# Nanobody substitutions against ribosomal protein L18e

The target is 50S ribosomal protein L18e from the DPANN group: MKLRNFTDNSKKELILALKKQHVKDKKQLWLDLAKRLNKASRNMPAVNLKKIEQNTKENDIVIVAGKILSDGELSKKITLCSFNASESALDKIKEANCKYIGFDELMKLKKLNNVKIMA

The starting binder is a nanobody, numbered sequentially along its chain: QVQLVESGGGLVQAGGSLRLSCGASGTTFSFFWMGWYRQASGKQRELVASINSAGITDYADSVKGRFTISRDNAKNTVYLQMNSLKPEDTAVYYCKARDTASYNLNDYWGQGTQVTVSS

In silico complex, binder last:
Amino acid sequence: MKLRNFTDNSKKELILALKKQHVKDKKQLWLDLAKRLNKASRNMPAVNLKKIEQNTKENDIVIVAGKILSDGELSKKITLCSFNASESALDKIKEANCKYIGFDELMKLKKLNNVKIMA
Amino acid sequence: QVQLVESGGGLVQAGGSLRLSCGASGTTFSFFWMGWYRQASGKQRELVASINSAGITDYADSVKGRFTISRDNAKNTVYLQMNSLKPEDTAVYYCKARDTASYNLNDYWGQGTQVTVSS
Repeated sequence: MKLRNFTDNSKKELILALKKQHVKDKKQLWLDLAKRLNKASRNMPAVNLKKIEQNTKENDIVIVAGKILSDGELSKKITLCSFNASESALDKIKEANCKYIGFDELMKLKKLNNVKIMA
Repeated sequence: QVQLVESGGGLVQAGGSLRLSCGASGTTFSFFWMGWYRQASGKQRELVASINSAGITDYADSVKGRFTISRDNAKNTVYLQMNSLKPEDTAVYYCKARDTASYNLNDYWGQGTQVTVSS
């Protein structure tokens, strides 16, 4: 199997999991994320930490249906969730004591206050 | 306990090919960011190729078009296919795993495997 086929399967599995989660808890957030991931395969959004810092407040949950890039710095305690992130972005998130979670963990959160989807 | 073991290194003539393997044990790596680094004698360790949990790849400019990273989650293994090898590719190659499925972003390193490209 070629790598591209595996990438497509993993993304499809995530989209299906999001749709299933919507059925369970009726939150429109999951359908919105599923639609964004489905449309963005060729042109996935790329969001730098600078834009995240400029558009967030303490304790926000920031979701990127795309890639987080490393330009900028984080000074607020936020939770980030994304489809992809550069190594240097992950380094900066760790050093800023921010939380980085996968979509599986995001779907398990009891309360989703202060959620922002950034593109 | 997470353990990474590289294999597939060795001596090869310029223009040749090698395939490195990184076998992982102790957890499910399907949710991990995986990377191959190299360190030539007297130089800093550099990221060569990476693949995230969704199969999205990134490459250093010096290896684009010659190296291909891939993963087989069923075998818990990451590969680096190295084609058109040059003497400048001579280095110890290291596998790195980063846990992007949890809050801690813990890093794990393999022991390294030597690649030597003769002119």

Every structure and outcome here comes from prediction, not from measured affinity.

1. We begin with tyrosine in place of Ala54 in CDR2 and aspartate in place of Ser102 in CDR3. Neither original residue has assignable contacts, since the starting nanobody cannot be placed reliably. The calculation strongly favors the mutant, which becomes the parent sequence. Tyr54 lies against target Leu14, Phe83 and Phe103 and hydrogen-bonds to the Phe103 backbone, while Asp102 only grazes target Tyr100. An aromatic ring plausibly suits that hydrophobic patch, although the two substitutions are not separated.

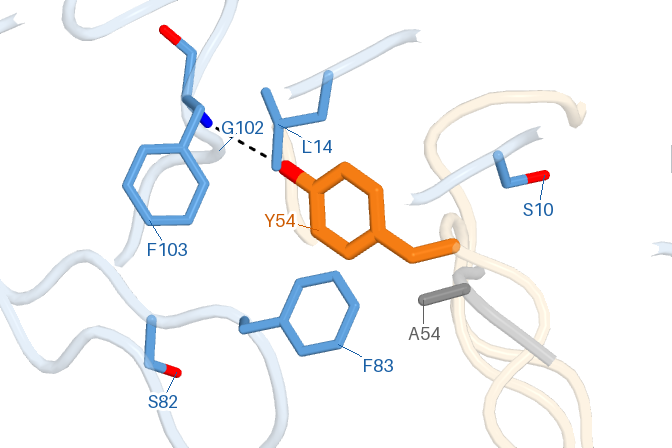
Tyrosine in place of Ala54, with the old side chain gray, the new one orange, and target residues including Leu14, Phe83 and Phe103 blue. Dashes in these pictures mark polar contacts in a single prediction; the text counts only contacts that most of the models share.

2. Next comes serine in place of Ile56, a CDR2 residue resting against target Phe83 and Asn84. This is computed to be highly unfavorable. Serine hydrogen-bonds to Asn84 but leaves Phe83, and a small polar group is probably a poor exchange for hydrophobic cover over that ring.

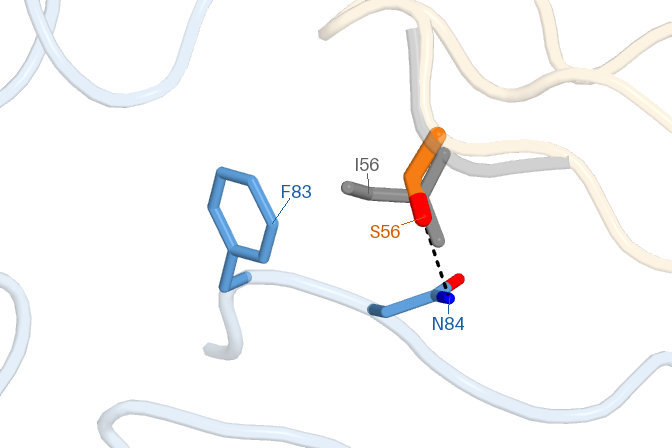
Serine in place of Ile56, with target Phe83 and Asn84.

3. In CDR3 we put glycine in place of Tyr103, which leans on target Lys99 and Ile101. The mutant outperforms the parent sequence in silico and takes over that role. Gly103 makes a backbone-to-backbone hydrogen bond with target Tyr100. Removing the side chain probably lets the loop approach this target strand closely enough to pair with it.

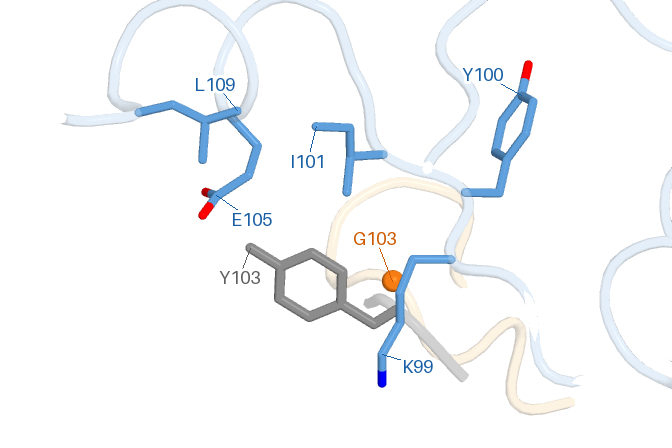
Glycine in place of Tyr103, with target Lys99, Tyr100 and Ile101.

4. This mutant has tyrosine in place of Trp33 in CDR1, asparagine in place of Arg98 and valine in place of Ala101. Trp33 contacts target Glu87 and Leu90, Arg98 contacts Leu90 and forms a salt bridge with Asp91, and Ala101 skims target residues 100 to 102 and Glu105. It underperforms badly in silico. The nanobody repositions, with Tyr33 keeping only Leu90, Asn98 hardly reaching it, and Val101 making no lasting contact. Thinner coverage of the target helix around Leu90 may be responsible, though no substitution is isolated.

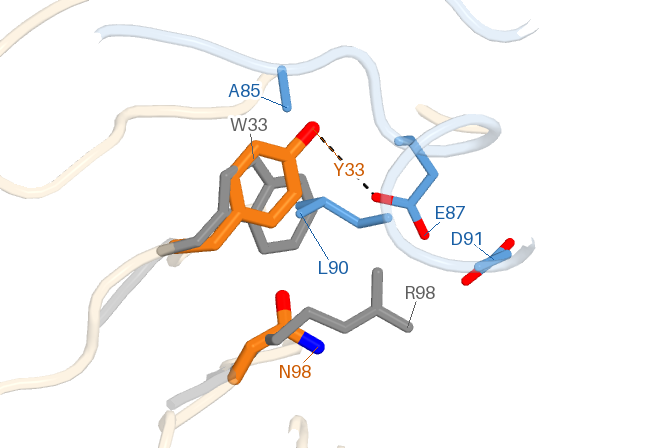
Tyrosine in place of Trp33 and asparagine in place of Arg98, with target Glu87, Leu90 and Asp91.

5. We return to serine in place of Ile56, now with Gly103 present; the isoleucine still touches target Phe83 and Asn84. The calculation disfavors it, though less severely than before. Again serine gains a hydrogen bond to Asn84 and gives up Phe83, suggesting that nonpolar contact is worth more here.

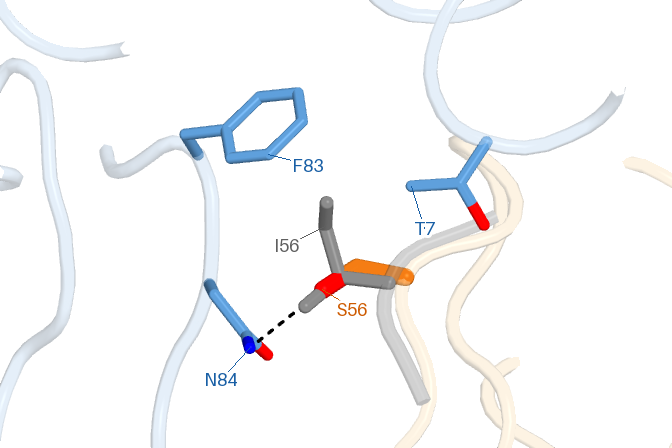
Serine in place of Ile56, with target Thr7, Phe83 and Asn84.

6. Now consider leucine in place of Gly103, whose backbone pairs with target Tyr100. The substitution is computed to be very unfavorable. Leucine touches target Lys99, but the backbone bond disappears and binder Leu105 loses target Leu90. As with the original tyrosine, a side chain here seems to hold the loop away from the strand.

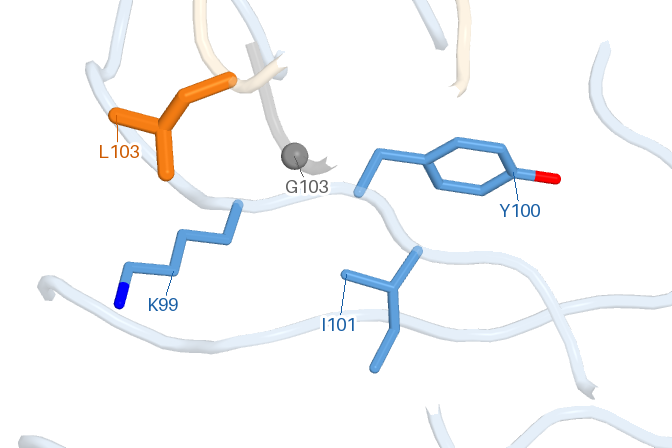
Leucine in place of Gly103, with target Lys99, Tyr100 and Ile101.

7. Here we have proline in place of Phe32, arginine in place of Ala101 and isoleucine in place of Asn104. Phe32 has no persistent partner, Ala101 has only glancing contacts, and Asn104 hydrogen-bonds to target Lys99. The calculation finds little difference, so the parent sequence stays. None of the new residues engages the target consistently, and the binding geometry changes. Gains elsewhere, including a salt bridge from binder Arg98 to target Glu87, may offset the lost hydrogen bonds.

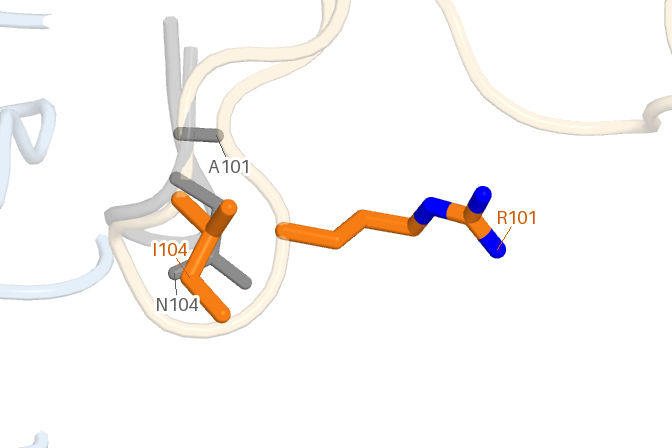
Arginine in place of Ala101 and isoleucine in place of Asn104, with the old binder overlaid on the new pose and no target residue near enough to draw.

8. We next take aspartate in place of Tyr54, serine in place of Gly55 and methionine in place of Leu105. Tyr54 covers target Leu14, Phe83 and Phe103, Gly55 brushes Ser10, and Leu105 sits among Leu90, Ile93, Lys94 and Tyr100. This combination is heavily disfavored by the calculation. Asp54 and Ser55 merely graze Ser10, Met105 misses Ile93, and the displaced nanobody loses the backbone bond at Gly103. Putting a charge at the hydrophobic patch is a likely cause, though not separable from the others.

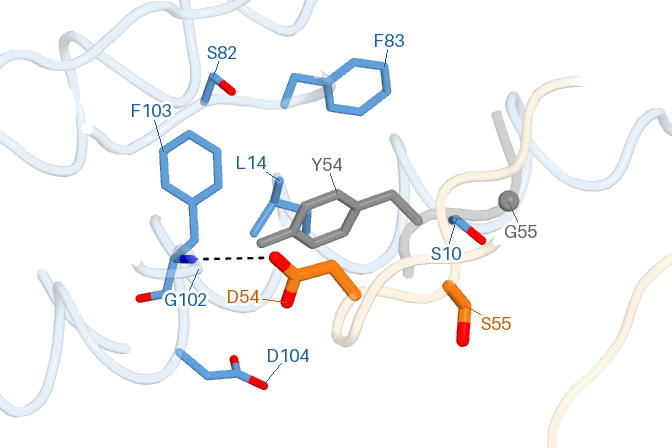
Aspartate in place of Tyr54 and serine in place of Gly55, with target Ser10, Leu14, Phe83 and Phe103.

9. Take glutamate in place of Ser53, a CDR2 residue in faint contact with target Ser10. The result is computed to be essentially neutral, and we keep serine. Glu53 only skims target Gly102, while binder Gly55 gains a backbone hydrogen bond to target Thr7. Position 53 appears peripheral enough to tolerate a charge.

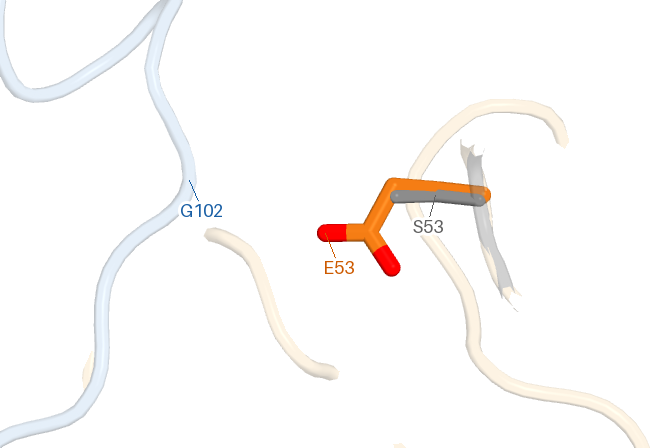
Glutamate in place of Ser53, with target Gly102.

10. Now we examine proline in place of Phe32 alone, where the phenylalanine makes no regular target contact. The mutant performs about as well as the parent sequence in silico and is not adopted. Proline also stays clear of the target. Binder Asp102 gains a backbone bond to target Lys99 and Asp107 meets Lys94, while Leu105 loses its backbone bond to Lys94, changes that may roughly cancel.

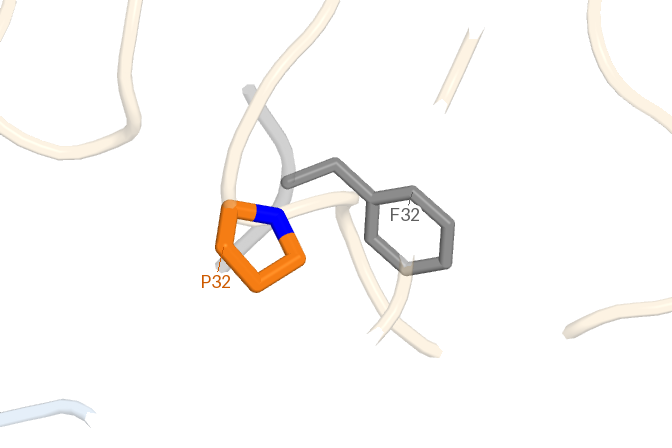
Proline in place of Phe32, with no target residue near enough to draw.

11. This mutant combines tryptophan in place of Tyr54, proline in place of Ala101 and leucine in place of Gly103. The original residues respectively cover the patch at target Phe83, brush the strand around Tyr100, and pair with the Tyr100 backbone. The calculation strongly disfavors it. No reliable complex emerges, so there are no new contacts to interpret. Leu103 is already costly alone, which leaves the effects of tryptophan and proline unknown.

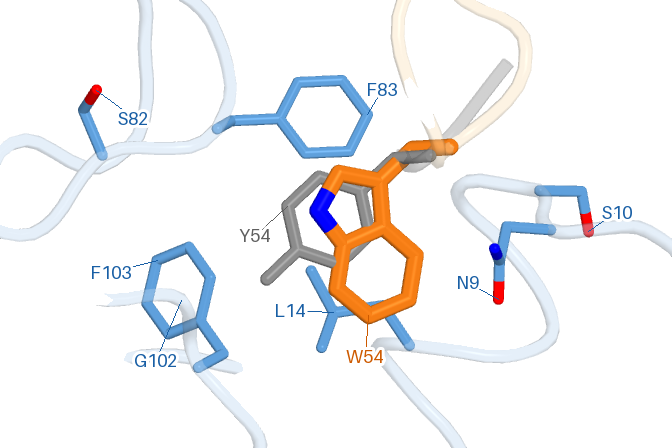
Tryptophan in place of Tyr54, with target Leu14, Phe83 and Phe103.

12. We try threonine in place of Asn52, phenylalanine in place of Tyr54 and serine in place of Thr100. Asn52 hydrogen-bonds to target Asn84 and the Phe83 backbone, and Tyr54 to the Phe103 backbone; Thr100 touches target Tyr100 and pairs with the Gly102 backbone. The mutant underperforms by a wide margin in silico. The nanobody settles differently: Phe54 keeps the hydrophobic contacts, Thr52 rests against Asn84, and Ser100 bonds to the backbone of target Tyr100. The lost CDR2 hydrogen bonds may have helped set the orientation, but individual effects are unresolved.

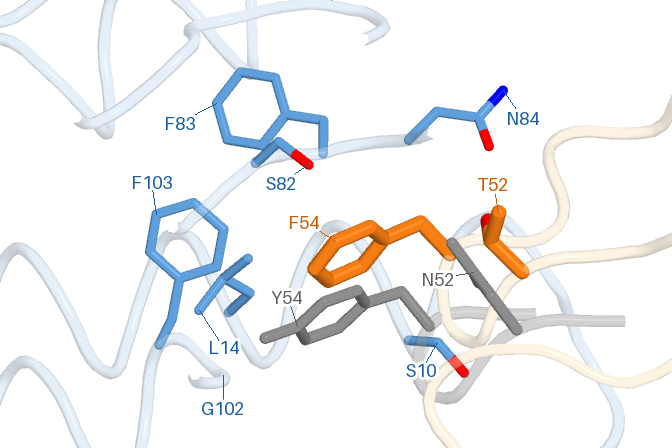
Phenylalanine in place of Tyr54 and threonine in place of Asn52, with target Leu14, Phe83, Asn84 and Phe103.

13. Next are proline in place of Phe32, isoleucine in place of Arg98 and serine in place of Thr100. Phe32 lacks a stable partner, Arg98 engages target Leu90 and Asp91, and Thr100 engages target Tyr100 and Gly102. The mutant is computed to be favorable and becomes the parent sequence. Pro32 now meets target Tyr100, Ser100 hydrogen-bonds to that residue's backbone, and Ile98 keeps Leu90 without the salt bridge. Binder Tyr54 also reaches target Ser10, and Asp102 bonds through its backbone to Lys99. A closer fit around target Tyr100 may explain the gain, but proline alone was neutral and neither other substitution is isolated.

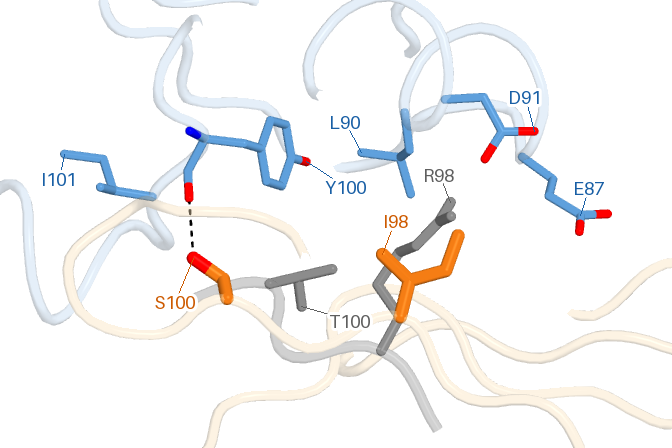
Isoleucine in place of Arg98 and serine in place of Thr100, with target Leu90, Asp91 and Tyr100.

14. Consider leucine in place of Gly103 together with glutamate in place of Leu105. Gly103 pairs with target Tyr100, and Leu105 nestles among Leu90, Ile93, Lys94 and Tyr100. The pair is computed to be severely unfavorable. The nanobody can no longer be placed with confidence. A carboxylate should suit that largely nonpolar site poorly, although Leu103 may account for much of the loss.

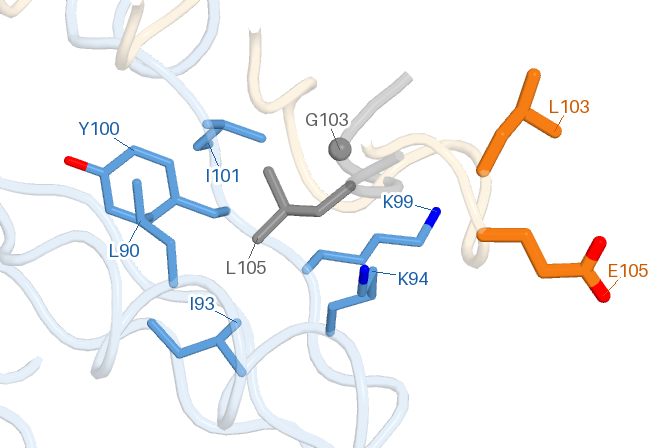
Glutamate in place of Leu105 and leucine in place of Gly103, overlaid on the earlier pose, with target Leu90, Ile93, Lys94 and Tyr100.

15. In CDR1 we put glutamine in place of Pro32, which lies against target Tyr100. The mutant underperforms in silico. Glutamine still touches Tyr100, and although binder Tyr54 loses target Ser10, the contacts offer no clear explanation. Proline's rigidity may help in this parent sequence, despite being neutral earlier.

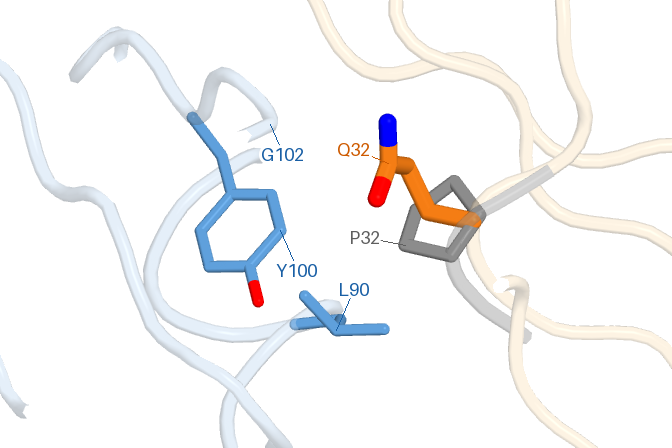
Glutamine in place of Pro32, with target Leu90, Tyr100 and Gly102.

16. Now comes proline in place of Gly103, the backbone partner of target Tyr100. The calculation disfavors this sharply. Pro103 only brushes target Cys98, and both the Tyr100 pairing and the backbone bond from binder Asp102 to target Lys99 vanish. Proline restricts the backbone and lacks an amide hydrogen; like tyrosine and leucine, it seems unable to adopt glycine's close fit.

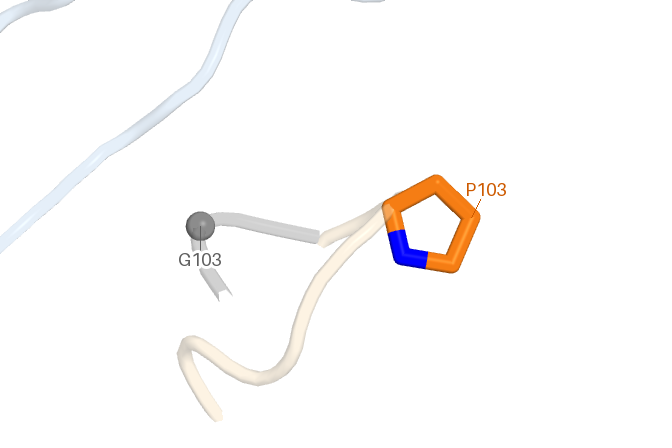
Proline in place of Gly103, with the old binder overlaid on the new pose and no target residue near enough to draw.

17. This mutant carries glutamate in place of Asn52 and lysine in place of Tyr54. Asn52 hydrogen-bonds to target Phe83 and Asn84, while Tyr54 contacts Ser10, Leu14, Phe83 and Phe103. In silico it underperforms substantially. Glu52 trades its hydrogen bonds for simple contact with Asn84 and a salt bridge to target Lys67, and Lys54 retains only Phe83. The new charge pair apparently cannot repay the combined losses.

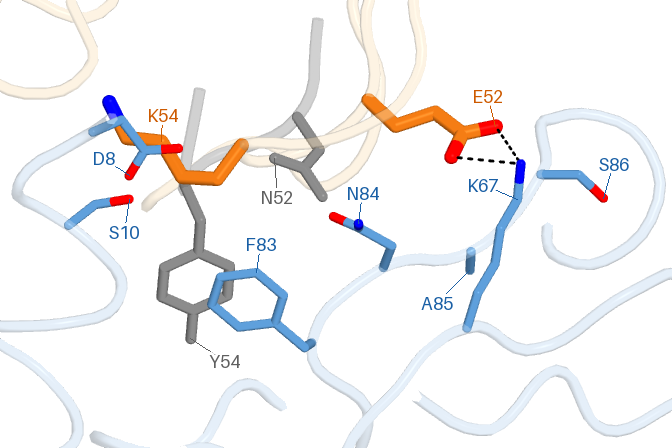
Lysine in place of Tyr54 and glutamate in place of Asn52, with target Lys67, Phe83 and Asn84.

18. We combine isoleucine in place of Pro32, serine in place of Ile56 and serine in place of Asp107. Pro32 touches target Tyr100, Ile56 touches Phe83 and Asn84, and Asp107 forms a salt bridge with Lys94 while lying near the like-charged Asp91. The set is computed to be unfavorable. Ile32 adds contact with Leu90, Ser56 again exchanges Phe83 for a hydrogen bond to Asn84, and Ser107 scarcely reaches Lys94. Given its earlier results alone, Ser56 probably contributes to the decline.

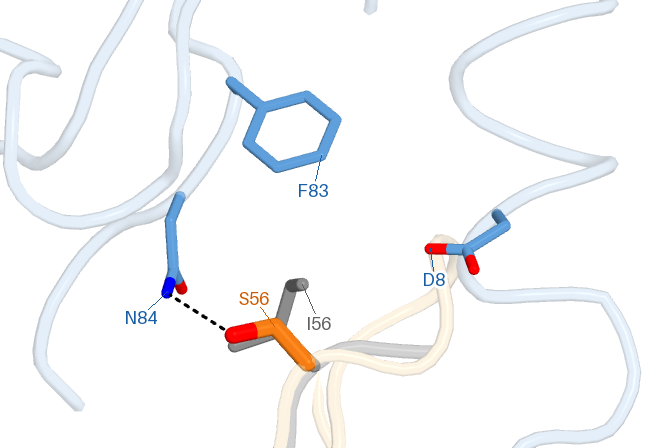
Serine in place of Ile56, with target Asp8, Phe83 and Asn84.

19. We test arginine in place of Asn52, which hydrogen-bonds to target Asn84 and the Phe83 backbone. The calculation shows no real preference, and asparagine stays. Arg52 loses the backbone bond and approaches the like-charged target Lys67, but still hydrogen-bonds to Asn84. Keeping that bond may be enough, since the threonine and glutamate mutants both lacked it, though they carried other substitutions.

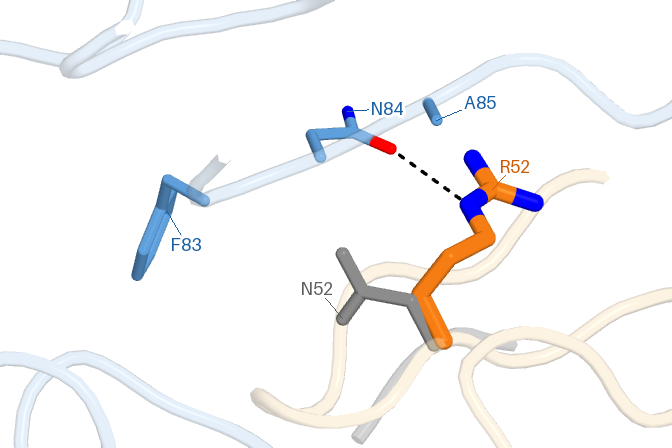
Arginine in place of Asn52, with target Phe83, Asn84 and Ala85.

The best design overall is mutant 13, which carries Pro32, Tyr54, Ile98, Ser100, Asp102 and Gly103. The calculation favors it greatly over the start and models its interface with confidence. Its sequence is: QVQLVESGGGLVQAGGSLRLSCGASGTTFSFPWMGWYRQASGKQRELVASINSYGITDYADSVKGRFTISRDNAKNTVYLQMNSLKPEDTAVYYCKAIDSADGNLNDYWGQGTQVTVSS

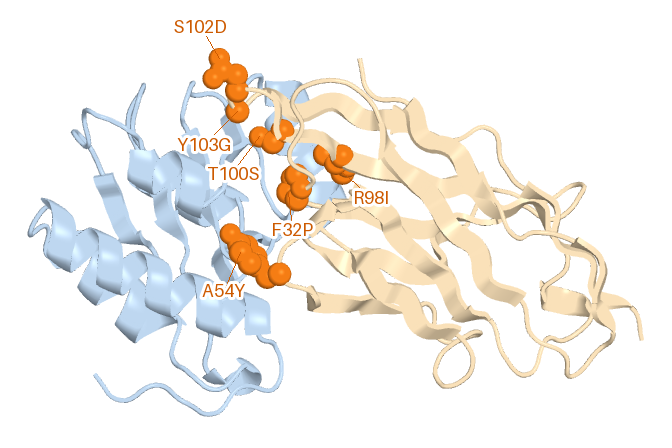
The final complex, with the target pale blue, the binder pale orange, and side chains that differ from the start as orange spheres.

So what do the predictions favor against L18e? Over target Leu14, Phe83 and Phe103, they favor tyrosine at binder position 54, supported by hydrophobic Ile56 and a side chain at 52 that hydrogen-bonds to target Asn84. Along the strand around target Tyr100, they favor backbone contact: glycine at binder position 103, with Ser100 and Asp102 adding hydrogen bonds and Pro32 against the tyrosine.

On the neighboring target helix, the favored design covers Leu90 with hydrophobic Trp33, Ile98 and Leu105. Binder Tyr37 and Lys96 give polar partners to target Glu87, and Asp107 pairs with Lys94, though none of these positions is tested alone.

The predictions argue against serine at binder position 56, against tyrosine, leucine or proline at 103, and against glutamine at 32. Charges at 54 or 105 also look unpromising, on evidence from combined substitutions only. A new hydrogen bond or salt bridge is not predicted to make up for lost hydrophobic contact at 54 or 56.